# Tuning an antibody Fv against the UPF0235 protein J0J09_11950

Target, UPF0235 protein J0J09_11950 from Alphaproteobacteria (possibly one domain of it): MKPAFELRPGGVRLHIRATPNAGLDRIDGFETRDDGAAVLRVRVSAVPDKGKANAALIALLARTLGVPKSAITLVAGETARFKTLEIAGDPATLADALAHLG

Starting antibody Fv: VH: QVQLVQSGAEVKKPGASVKVSCKASGYTFTSHFMQWVRQAPGQGLEWMGEIIPNNGDTEYTENFKDRVTMTRDTSTSTVYMELSSLRSEDTAVYYCARFEVRGYRIIGMDVWGQGTLVTVSS VL: DIQMTQSPSSLSASVGDRVTITCGASENVLNWFNWYQQKPGKAPKLLIYGASNLLDGVPSRFSGSGSGTDFTLTISSLQPEDFATYYCQNTLDDPLTFGQGTKVEIK

Predicted structure:
């Protein structure tokens, strides 16, 4: 069983499913996938400019979690929909903020 | 009911510093990022940076990073912007504004302070 | 930095006119884009967020459209209280730059 986020030295690692969206970008909450892996669902624009789509994801999470944008780094995107972020900060504080997303 | 109230107008000489306060009321102070924007007479709006009231983290634009310091006092629900080494081109109205996120969606600067005129003259 | 360029820089119009203001971004901002209204001596007021969403309490004569790099604010029937300066803003990337403003004046 894979959790949606994991504590690391100096922060957390967060697993995201990006869902295409024609409206405003938003966080939808956690889901468990068919393979048992948990992810945070985020609605983002399905755009060809992947750098700008990642910027939007980072900006949304930063303002929602109360961290600066510079604290969030995209470290893996195995597919267009599944991404892994590292978020710098106090791990316990970040875990608490993430657990309250819903 | 949500309100941002700023400190009064200031007159400063070149080389001095100014510290503008912005007191928040009517909402949970630590739930929103606070922005600072300035406007020189007859000019447009210039975003200076932001502070995260919960932990005090800041982001400044390149133009101001060496001269601006933003701080907050959670016990009084107040943010401060201090600009040092003042020049005549720093004459402006300085605004604080909160950045709203609603339902985990980005809105924007929905509530602004009334503005603080800072005049830099010799 | 993303540059926001408004057109026109000023215009004169009469009550009842349809007014259109454009804003171009130097880079793609998706729909992370806002419009503000500012009257003399007052702080700016958020009108439209996410390119096309009216903030609660904003009259329905205001509308926004566009995405990416080209955005438009429309006032369908100009009212006396709409004579103001209008600013666009990028909300995607820091710095959260504003356009230079468009002043709407009485003809």
């Amino acid at each position: 069983m894979k959790p949606a986020f994991e504590l690391r030295p100096g922060g957390v690692r967060l697993h995201i499913r990006a869902t295409p969206n024609a409206g405003l970008d938003r966080i939808d909450g956690f889901e468990t996938r068919d393979d048992g892996a948990a992810v945070l669902r985020v609605r983002v624009s399905a755009v060809p400019d992947k750098g700008k789509a990642n910027a939007a994801l980072i900006a949304l999470l930063a303002r929602t979690l109360g961290v600066p944008k510079s604290a969030i780094t995209l470290v893996a995107g195995e597919t267009a929909r599944f991404k892994t972020l590292e978020i710098a900060g106090d791990p316990a504080t970040l875990a608490d903020a993430l657990a309250h997303l819903g | 009911q949500v309100q941002l109230v700023q400190s009064g107008a200031e007159v400063k000489k070149p080389g001095a510093s100014v510290k503008v306060s912005c007191k928040a009321s009517g909402y949970t102070f630590t739930s929103h990022f606070m922005q600072w924007v300035r406007q020189a007479p007859g000019q447009g709006l210039e975003w200076m940076g932001e502070i995260i009231p919960n932990n005090g983290d800041t982001e400044y634009t390149e133009n101001f990073k060496d001269r601006v310091t933003m701080t907050r006092d959670t016990s009084t629900s107040t943010v401060y912007m201090e600009l040092s080494s003042l020049r005549s081109e720093d004459t402006a109205v300085y605004y604080c504004a909160r950045f709203e996120v609603r339902g985990y969606r980005i809105i924007g600067m929905d509530v602004w302070g009334q503005g603080t005129l800072v005049t830099v003259s010799s | 930095d993303i540059q926001m360029t408004q057109s026109p820089s000023s215009l004169s119009a009469s009550v009842g006119d349809r007014v259109t203001i454009t804003c171009g971004a130097s880079e793609n901002v998706l729909n992370w884009f806002n419009w503000y209204q500012q009257k003399p001596g007052k702080a700016p007021k958020l009108l439209i967020y996410g390119a096309s969403n009216l903030l609660d309490g904003v009259p329905s004569r205001f509308s926004g459209s566009g995405s990416g790099t080209d955005f438009t604010l429309t006032i369908s029937s100009l009212q006396p209280e709409d004579f103001a300066t209008y600013y666009c803003q990028n909300t995607l990337d820091d710095p959260l730059t504003f356009g230079q403003g468009t002043k709407v004046e009485i003809k």

The site combined a helical face, including K52, A56, L60 and R63, with the G66–K69 stretch and a loop-to-strand segment from G23 to I27. Antibody residues carry H: or L: for the heavy or light chain, numbered sequentially along each, and unprefixed residues belong to the target. All structures and binding changes here were computed predictions, not experimental observations.

## Trial 1: H:I106→L

H:I106, in CDR-H3, rested against L60 and R63. In the model, H:I106→L appeared to impair binding severely, and the starting sequence remained the working design. No reliable pose emerged. Leucine is the same size as isoleucine but branches farther from the backbone, so shape was the likely problem.

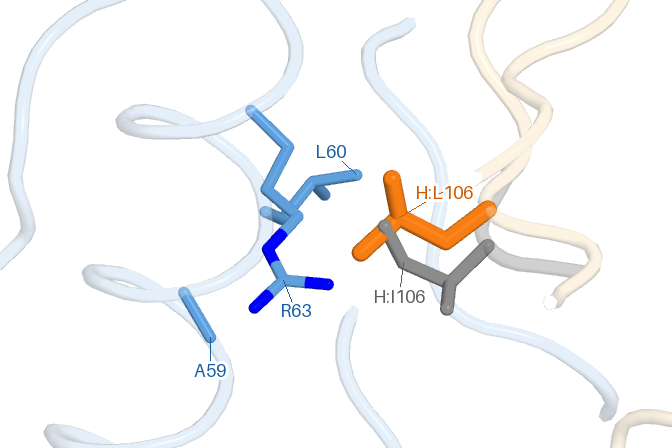
H:I106→L beside A59, L60 and R63, with the old side chain gray, the new one orange and target residues blue. The close-ups each come from a single predicted structure, whose polar contacts are dashed; a bond that most other predictions lack is treated as absent in the text.

## Trial 2: H:F99→L + H:V101→I + L:L92→R

In CDR-H3, H:F99 lay against R63, while H:V101 grazed R63 and T64. L:L92, in CDR-L3, touched A56 and hydrogen-bonded to K69 through its backbone. With all three changes applied, predicted binding was greatly reduced, and they were dropped. The complex could not be placed with confidence. An arginine near K52 and K69 might have been repelled, but no change was isolated.

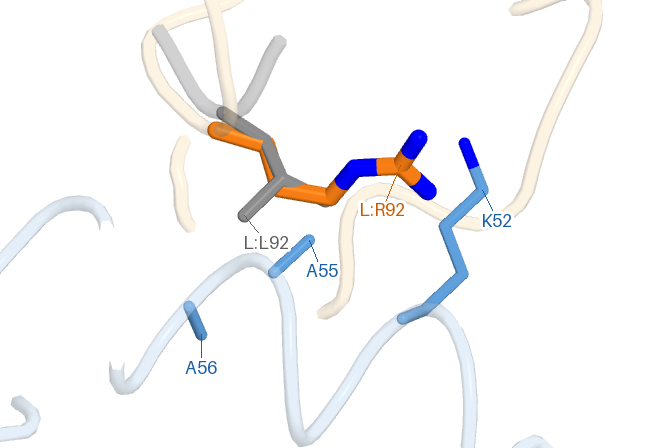
L:L92→R near K52, A55 and A56, overlaid on the working design's pose.

## Trial 3: L:V29→I

L:V29, in CDR-L1, had no lasting contact with the target. The predicted binding outlook was neutral, and valine stayed. Isoleucine made no steady contact either, so its extra carbon probably had nothing to offer the interface.

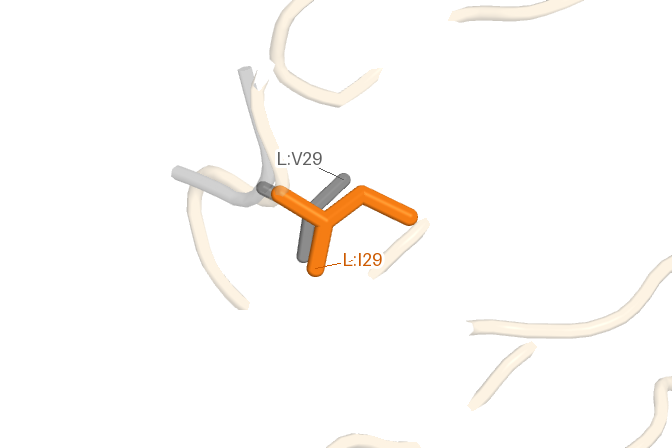
L:V29→I, with no target residue near enough to draw.

## Trial 4: L:E27→D

L:E27, in CDR-L1, formed a salt bridge with K52. Shortening it appeared to have essentially no effect on modelled binding, and glutamate was retained. Aspartate made the same bridge, presumably because the flexible lysine could reach either acid.

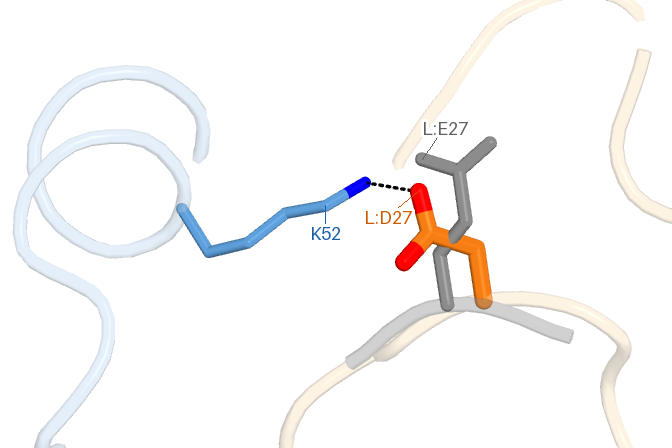
L:E27→D with K52.

## Trial 5: H:F99→W

H:F99 supplied an aromatic surface for R63. With tryptophan there, predicted binding was reduced, so phenylalanine stayed. The new ring still met R63, but the backbone hydrogen bond between H:Y104 and I27 disappeared. The added bulk may have nudged CDR-H3 out of place.

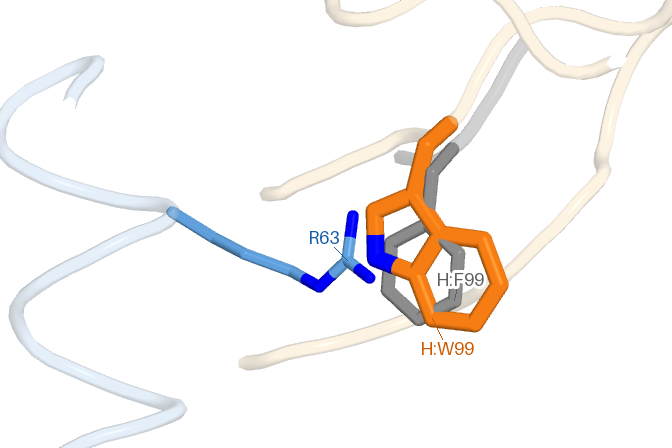
H:F99→W with R63.

## Trial 6: H:D57→Y

H:D57, in CDR-H2, only brushed P68. The computed outlook for H:D57→Y was positive, and it entered the working design. Tyrosine settled against P68, and H:N55 gained a hydrogen bond to the G66 backbone. Aromatic rings stack well on proline, which likely made tyrosine a better partner than a small carboxylate.

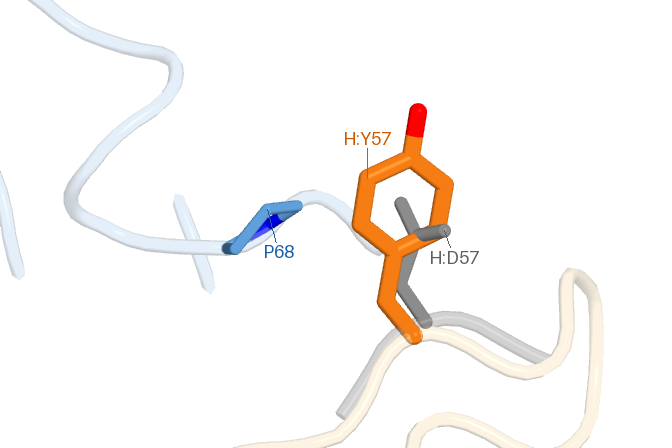
H:D57→Y with P68.

## Trial 7: L:L96→F

L:L96, in CDR-L3, made marginal contact with R63. The change appeared to impair predicted binding and was discarded. Phenylalanine reached R63 more fully and L:D93 gained a salt bridge with K69, but the L:L92 backbone lost its hydrogen bond to K69. The ring may have fitted only by rearranging the loop.

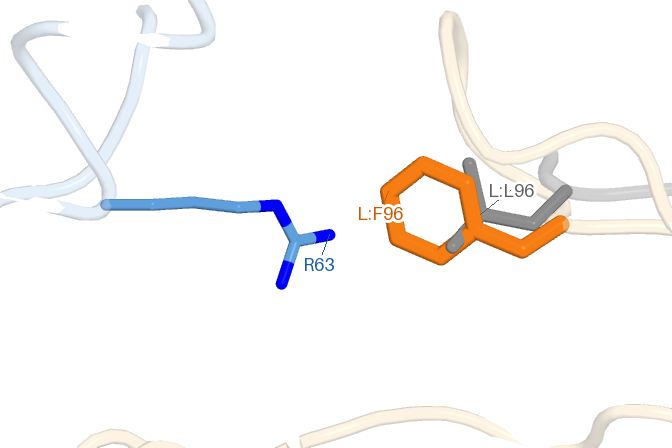
L:L96→F with R63.

## Trial 8: H:F33→V

H:F33, in CDR-H1, covered R63 and G66. With valine in its place, modelled binding fell sharply, and the change was rejected. Valine hardly reached R63, and the H:N55 bond to G66 was lost. A new salt bridge from L:D94 to R63 apparently could not replace the ring's broad contact.

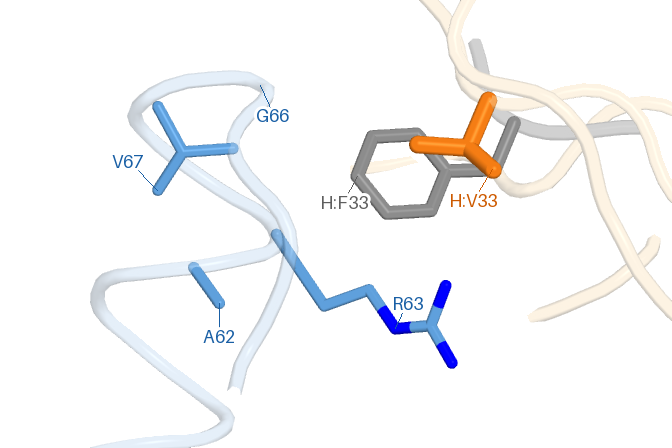
H:F33→V among A62, R63, G66 and V67.

## Trial 9: H:Y104→G

In the working design, H:Y104 of CDR-H3 leaned on I27 and L101. The predicted outlook was positive, and glycine was carried forward. It formed a backbone-to-backbone hydrogen bond with I27, as seen in the starting design, although H:N55 lost its bond to G66. Glycine's flexibility probably eased pairing with the target strand, outweighing the lost side-chain contacts.

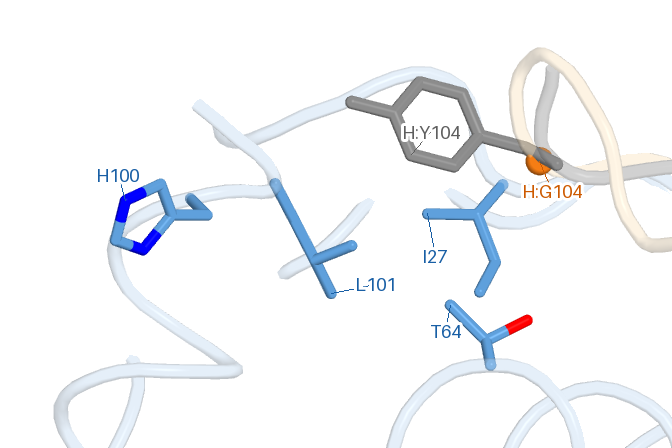
H:Y104→G near I27, T64, H100 and L101.

## Trial 10: H:G104→D + H:I106→L + L:L92→M

H:G104 paired with the I27 backbone, H:I106 contacted L60 and R63, and L:L92 met A56 and K69. Together, the changes appeared to weaken computed binding drastically, and none was kept. No trustworthy pose was found. Leucine at H:106 had done this alone in trial 1, so little could be concluded about the other two.

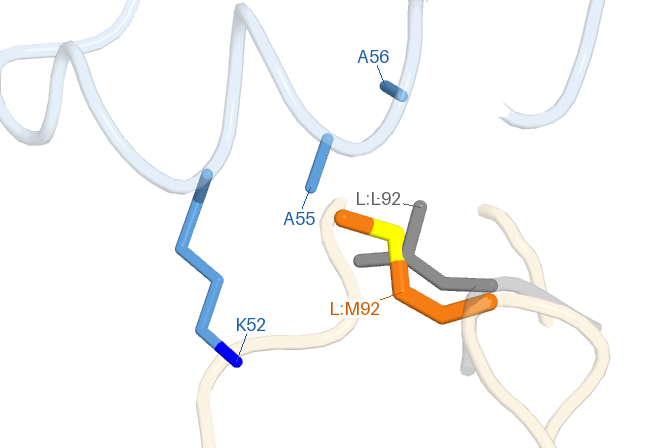
L:L92→M near K52, A55 and A56.

## Trial 11: L:L96→F

L:L96 still only skimmed R63, now in a design carrying H:Y57 and H:G104. With phenylalanine applied, predicted binding was reduced, and leucine remained. The ring again contacted R63 while the L:L92 bond to K69 vanished, and L:N53 also left L24. The repeat suggested that a ring here disturbed its neighbours.

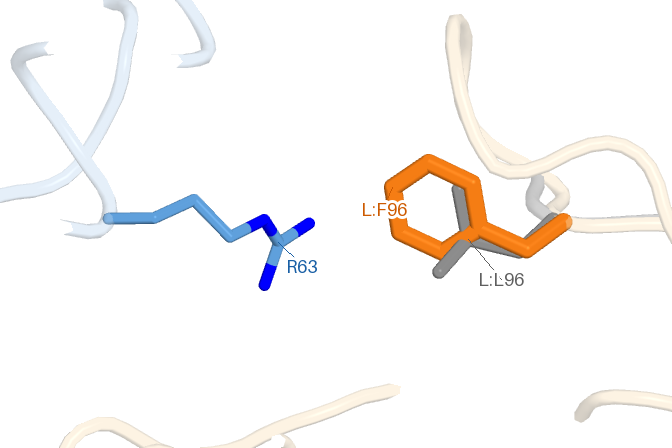
L:L96→F beside R63.

## Trial 12: H:I106→L

H:I106 still sat against L60 and R63. The modelled outlook for leucine in this background was strongly negative, and it was set aside. This time a pose formed, with leucine touching the same two residues. However, H:V101 left R63, L:W32 lost its hydrogen bond to D25, and L:N53 left L24. L:N31 and L:W32 gained contact with L24, and H:N55 regained its G66 bond. Leucine's shape seemingly forced a costly rearrangement.

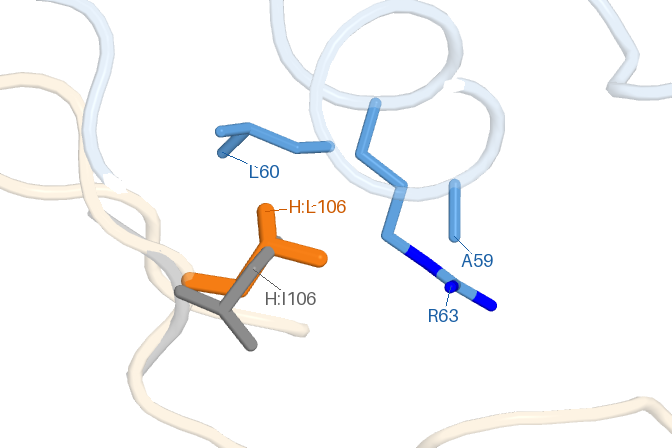
H:I106→L beside A59, L60 and R63.

## Trial 13: H:N55→S + H:R105→Q + H:I106→A

H:N55, in CDR-H2, grazed G66. H:R105, in CDR-H3, lay along L24 and R26, close to the latter's positive charge, and H:I106 met L60 and R63. The combination appeared to improve predicted binding and became the working design.

Serine made no steady contact, and alanine only lightly touched L24, L60 and R63. Glutamine kept both of arginine's partners and hydrogen-bonded to the L24 backbone, while L:W32 replaced L:N53 against L24. Relief of charge repulsion and crowding was plausible, but no single change could be credited.

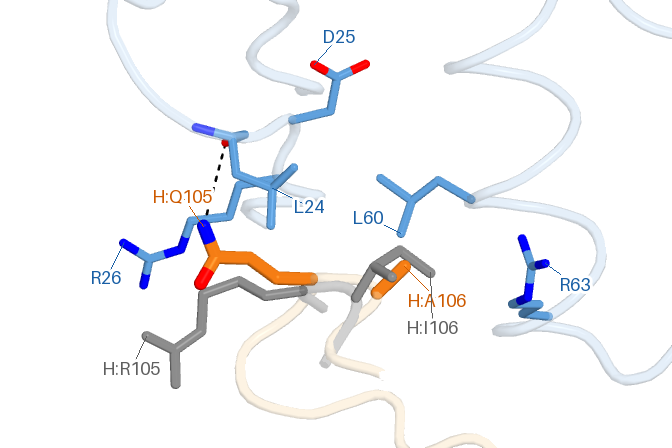
H:R105→Q + H:I106→A with L24, D25, R26, L60 and R63.

## Trial 14: H:F33→Y + H:A106→I + L:G50→I

H:F33 covered R63 and G66, H:A106 brushed L24, L60 and R63, and L:G50, in CDR-L2, just reached L24. With these changes applied, computed binding dropped steeply, and all were discarded.

Tyrosine added contact with A62 and a hydrogen bond to the V67 backbone. H:I106 met L60 and R63, while L:I50 found no steady partner. Despite other gains nearby, L24 lost its contacts with L:W32 and L:Y49 and its bond to H:Q105. Disruption around L24 may have dominated, though the responsible change was not identified.

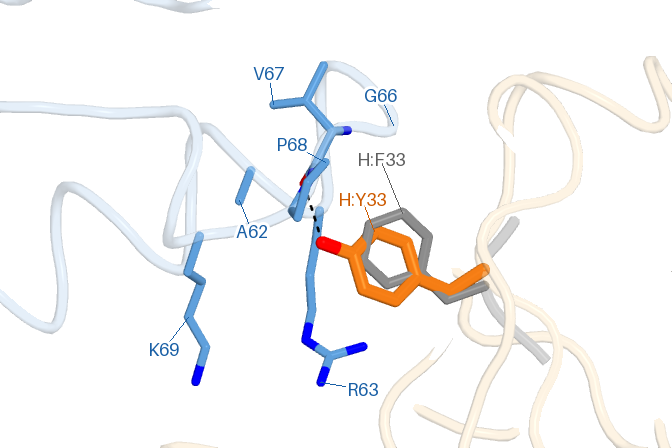
H:F33→Y with A62, R63, G66, V67, P68 and K69.

## Trial 15: H:V101→W

H:V101 now nestled against R63. The predicted outlook for tryptophan was strongly negative, so valine stayed. The ring contacted T64 instead, and L:N53 returned to L24, but hydrogen bonds from H:G103 to R26, H:Q105 to L24 and L:N28 to K52 were lost. Losses on both chains suggested that the bulk had wedged the interface apart.

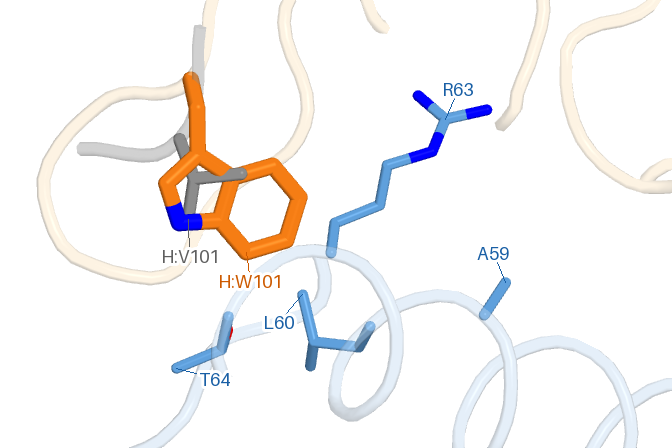
H:V101→W near A59, L60, R63 and T64.

## Trial 16: H:Q105→Y

H:Q105 touched L24 and R26 and bonded to the L24 backbone. Tyrosine appeared to leave modelled binding about unchanged, and glutamine was kept. The ring retained both contacts without the hydrogen bond, and L:N53 replaced L:W32 against L24. That bond therefore seemed dispensable, at least with another uncharged side chain covering the same surface.

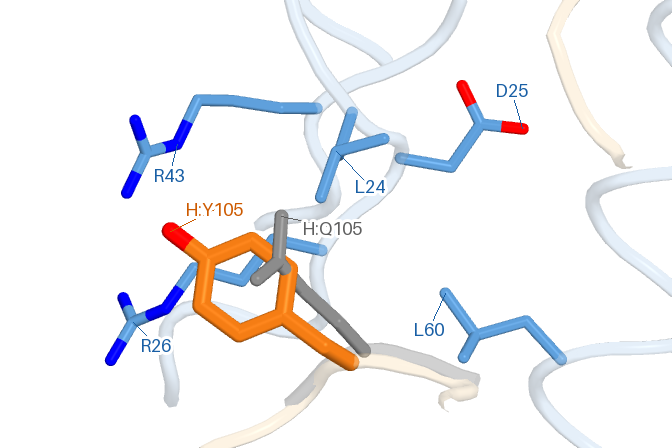
H:Q105→Y with L24, D25, R26, R43 and L60.

## Trial 17: L:L92→F + L:D93→L + L:D94→N

In CDR-L3, L:L92 touched A56, while L:D93 and L:D94 formed salt bridges with K52 and K69, respectively. With all three replaced, predicted binding was much reduced, and the working design stood. The pose shifted, and none of the new residues held a steady contact. Losing both acids was a likely cause, but the larger residue at L:92 could also have contributed.

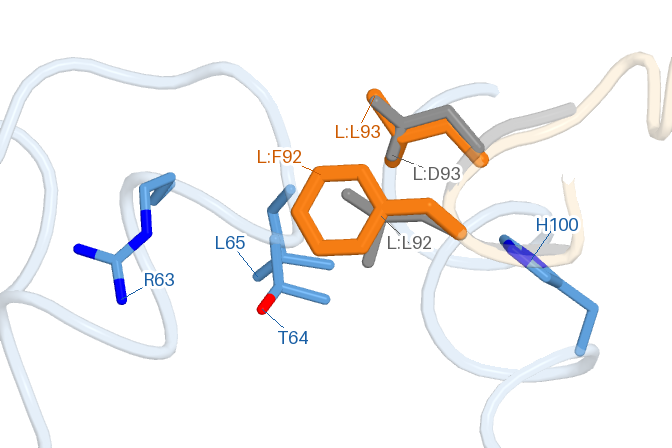
L:L92→F + L:D93→L near R63, T64, L65 and H100, with the old binder overlaid on the variant's pose.

## Trial 18: L:L30→K

L:L30, in CDR-L1, lay against V47 and K52. The computed outlook was strongly negative, and leucine remained. The model could not settle on a pose. Lysine probably spoiled a hydrophobic contact while bringing a like charge next to K52.

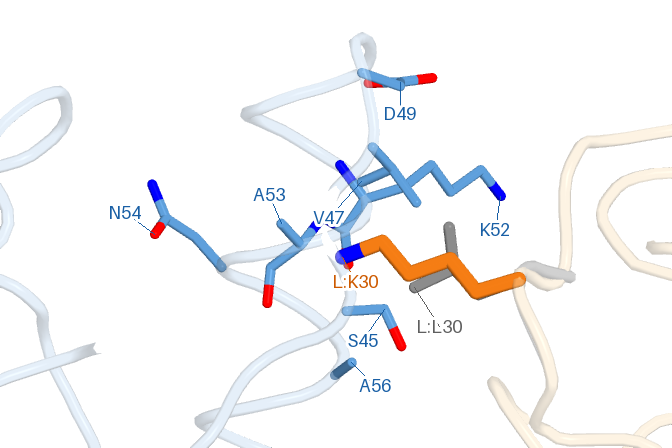
L:L30→K near V47, D49, K52 and A56, overlaid on the working design's pose.

## The resulting design

The best design overall came from trial 13: VH: QVQLVQSGAEVKKPGASVKVSCKASGYTFTSHFMQWVRQAPGQGLEWMGEIIPNSGYTEYTENFKDRVTMTRDTSTSTVYMELSSLRSEDTAVYYCARFEVRGGQAIGMDVWGQGTLVTVSS VL: DIQMTQSPSSLSASVGDRVTITCGASENVLNWFNWYQQKPGKAPKLLIYGASNLLDGVPSRFSGSGSGTDFTLTISSLQPEDFATYYCQNTLDDPLTFGQGTKVEIK

It carried H:N55→S + H:D57→Y + H:Y104→G + H:R105→Q + H:I106→A, with the light chain unchanged. Its interface was modelled with confidence, and its predicted binding was far better than that of the start.

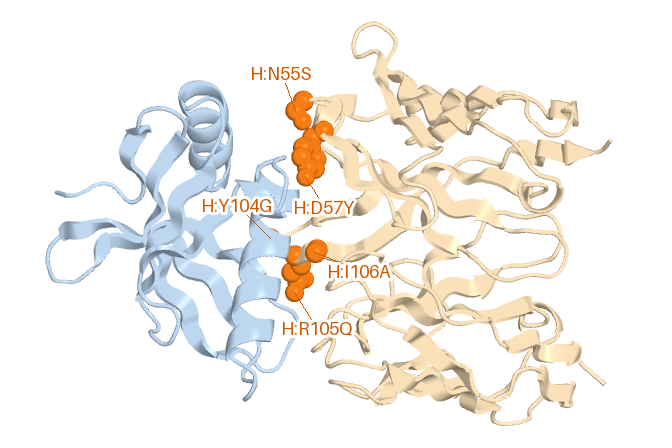
The whole final complex, with the target pale blue, the binder pale orange and side chains that differ from the start as orange spheres.

## What this target wants from a binder

Around R63, the predictions favored phenylalanine at H:33 and H:99, with valine at H:101. Extra bulk at H:99, H:101 or L:96 was disfavored, as was shrinking H:33 to valine. Next door, P68 suited an aromatic partner at H:57.

Along L24–I27, the model favored backbone hydrogen bonding from CDR-H3, with glycine at H:104. Uncharged glutamine and tyrosine served about equally at H:105. Alanine at H:106 was part of a favorable combination, whereas leucine there was consistently one to avoid.

On the light chain, the favored design kept L:W32 across L24, D25 and the helix, and hydrophobic L:L30 against V47 and K52. Acids faced the lysines: either glutamate or aspartate at L:27, plus L:D93 and L:D94. The predictions argued against adding positive charge beside K52 or stripping CDR-L3 of those acids along with L:L92.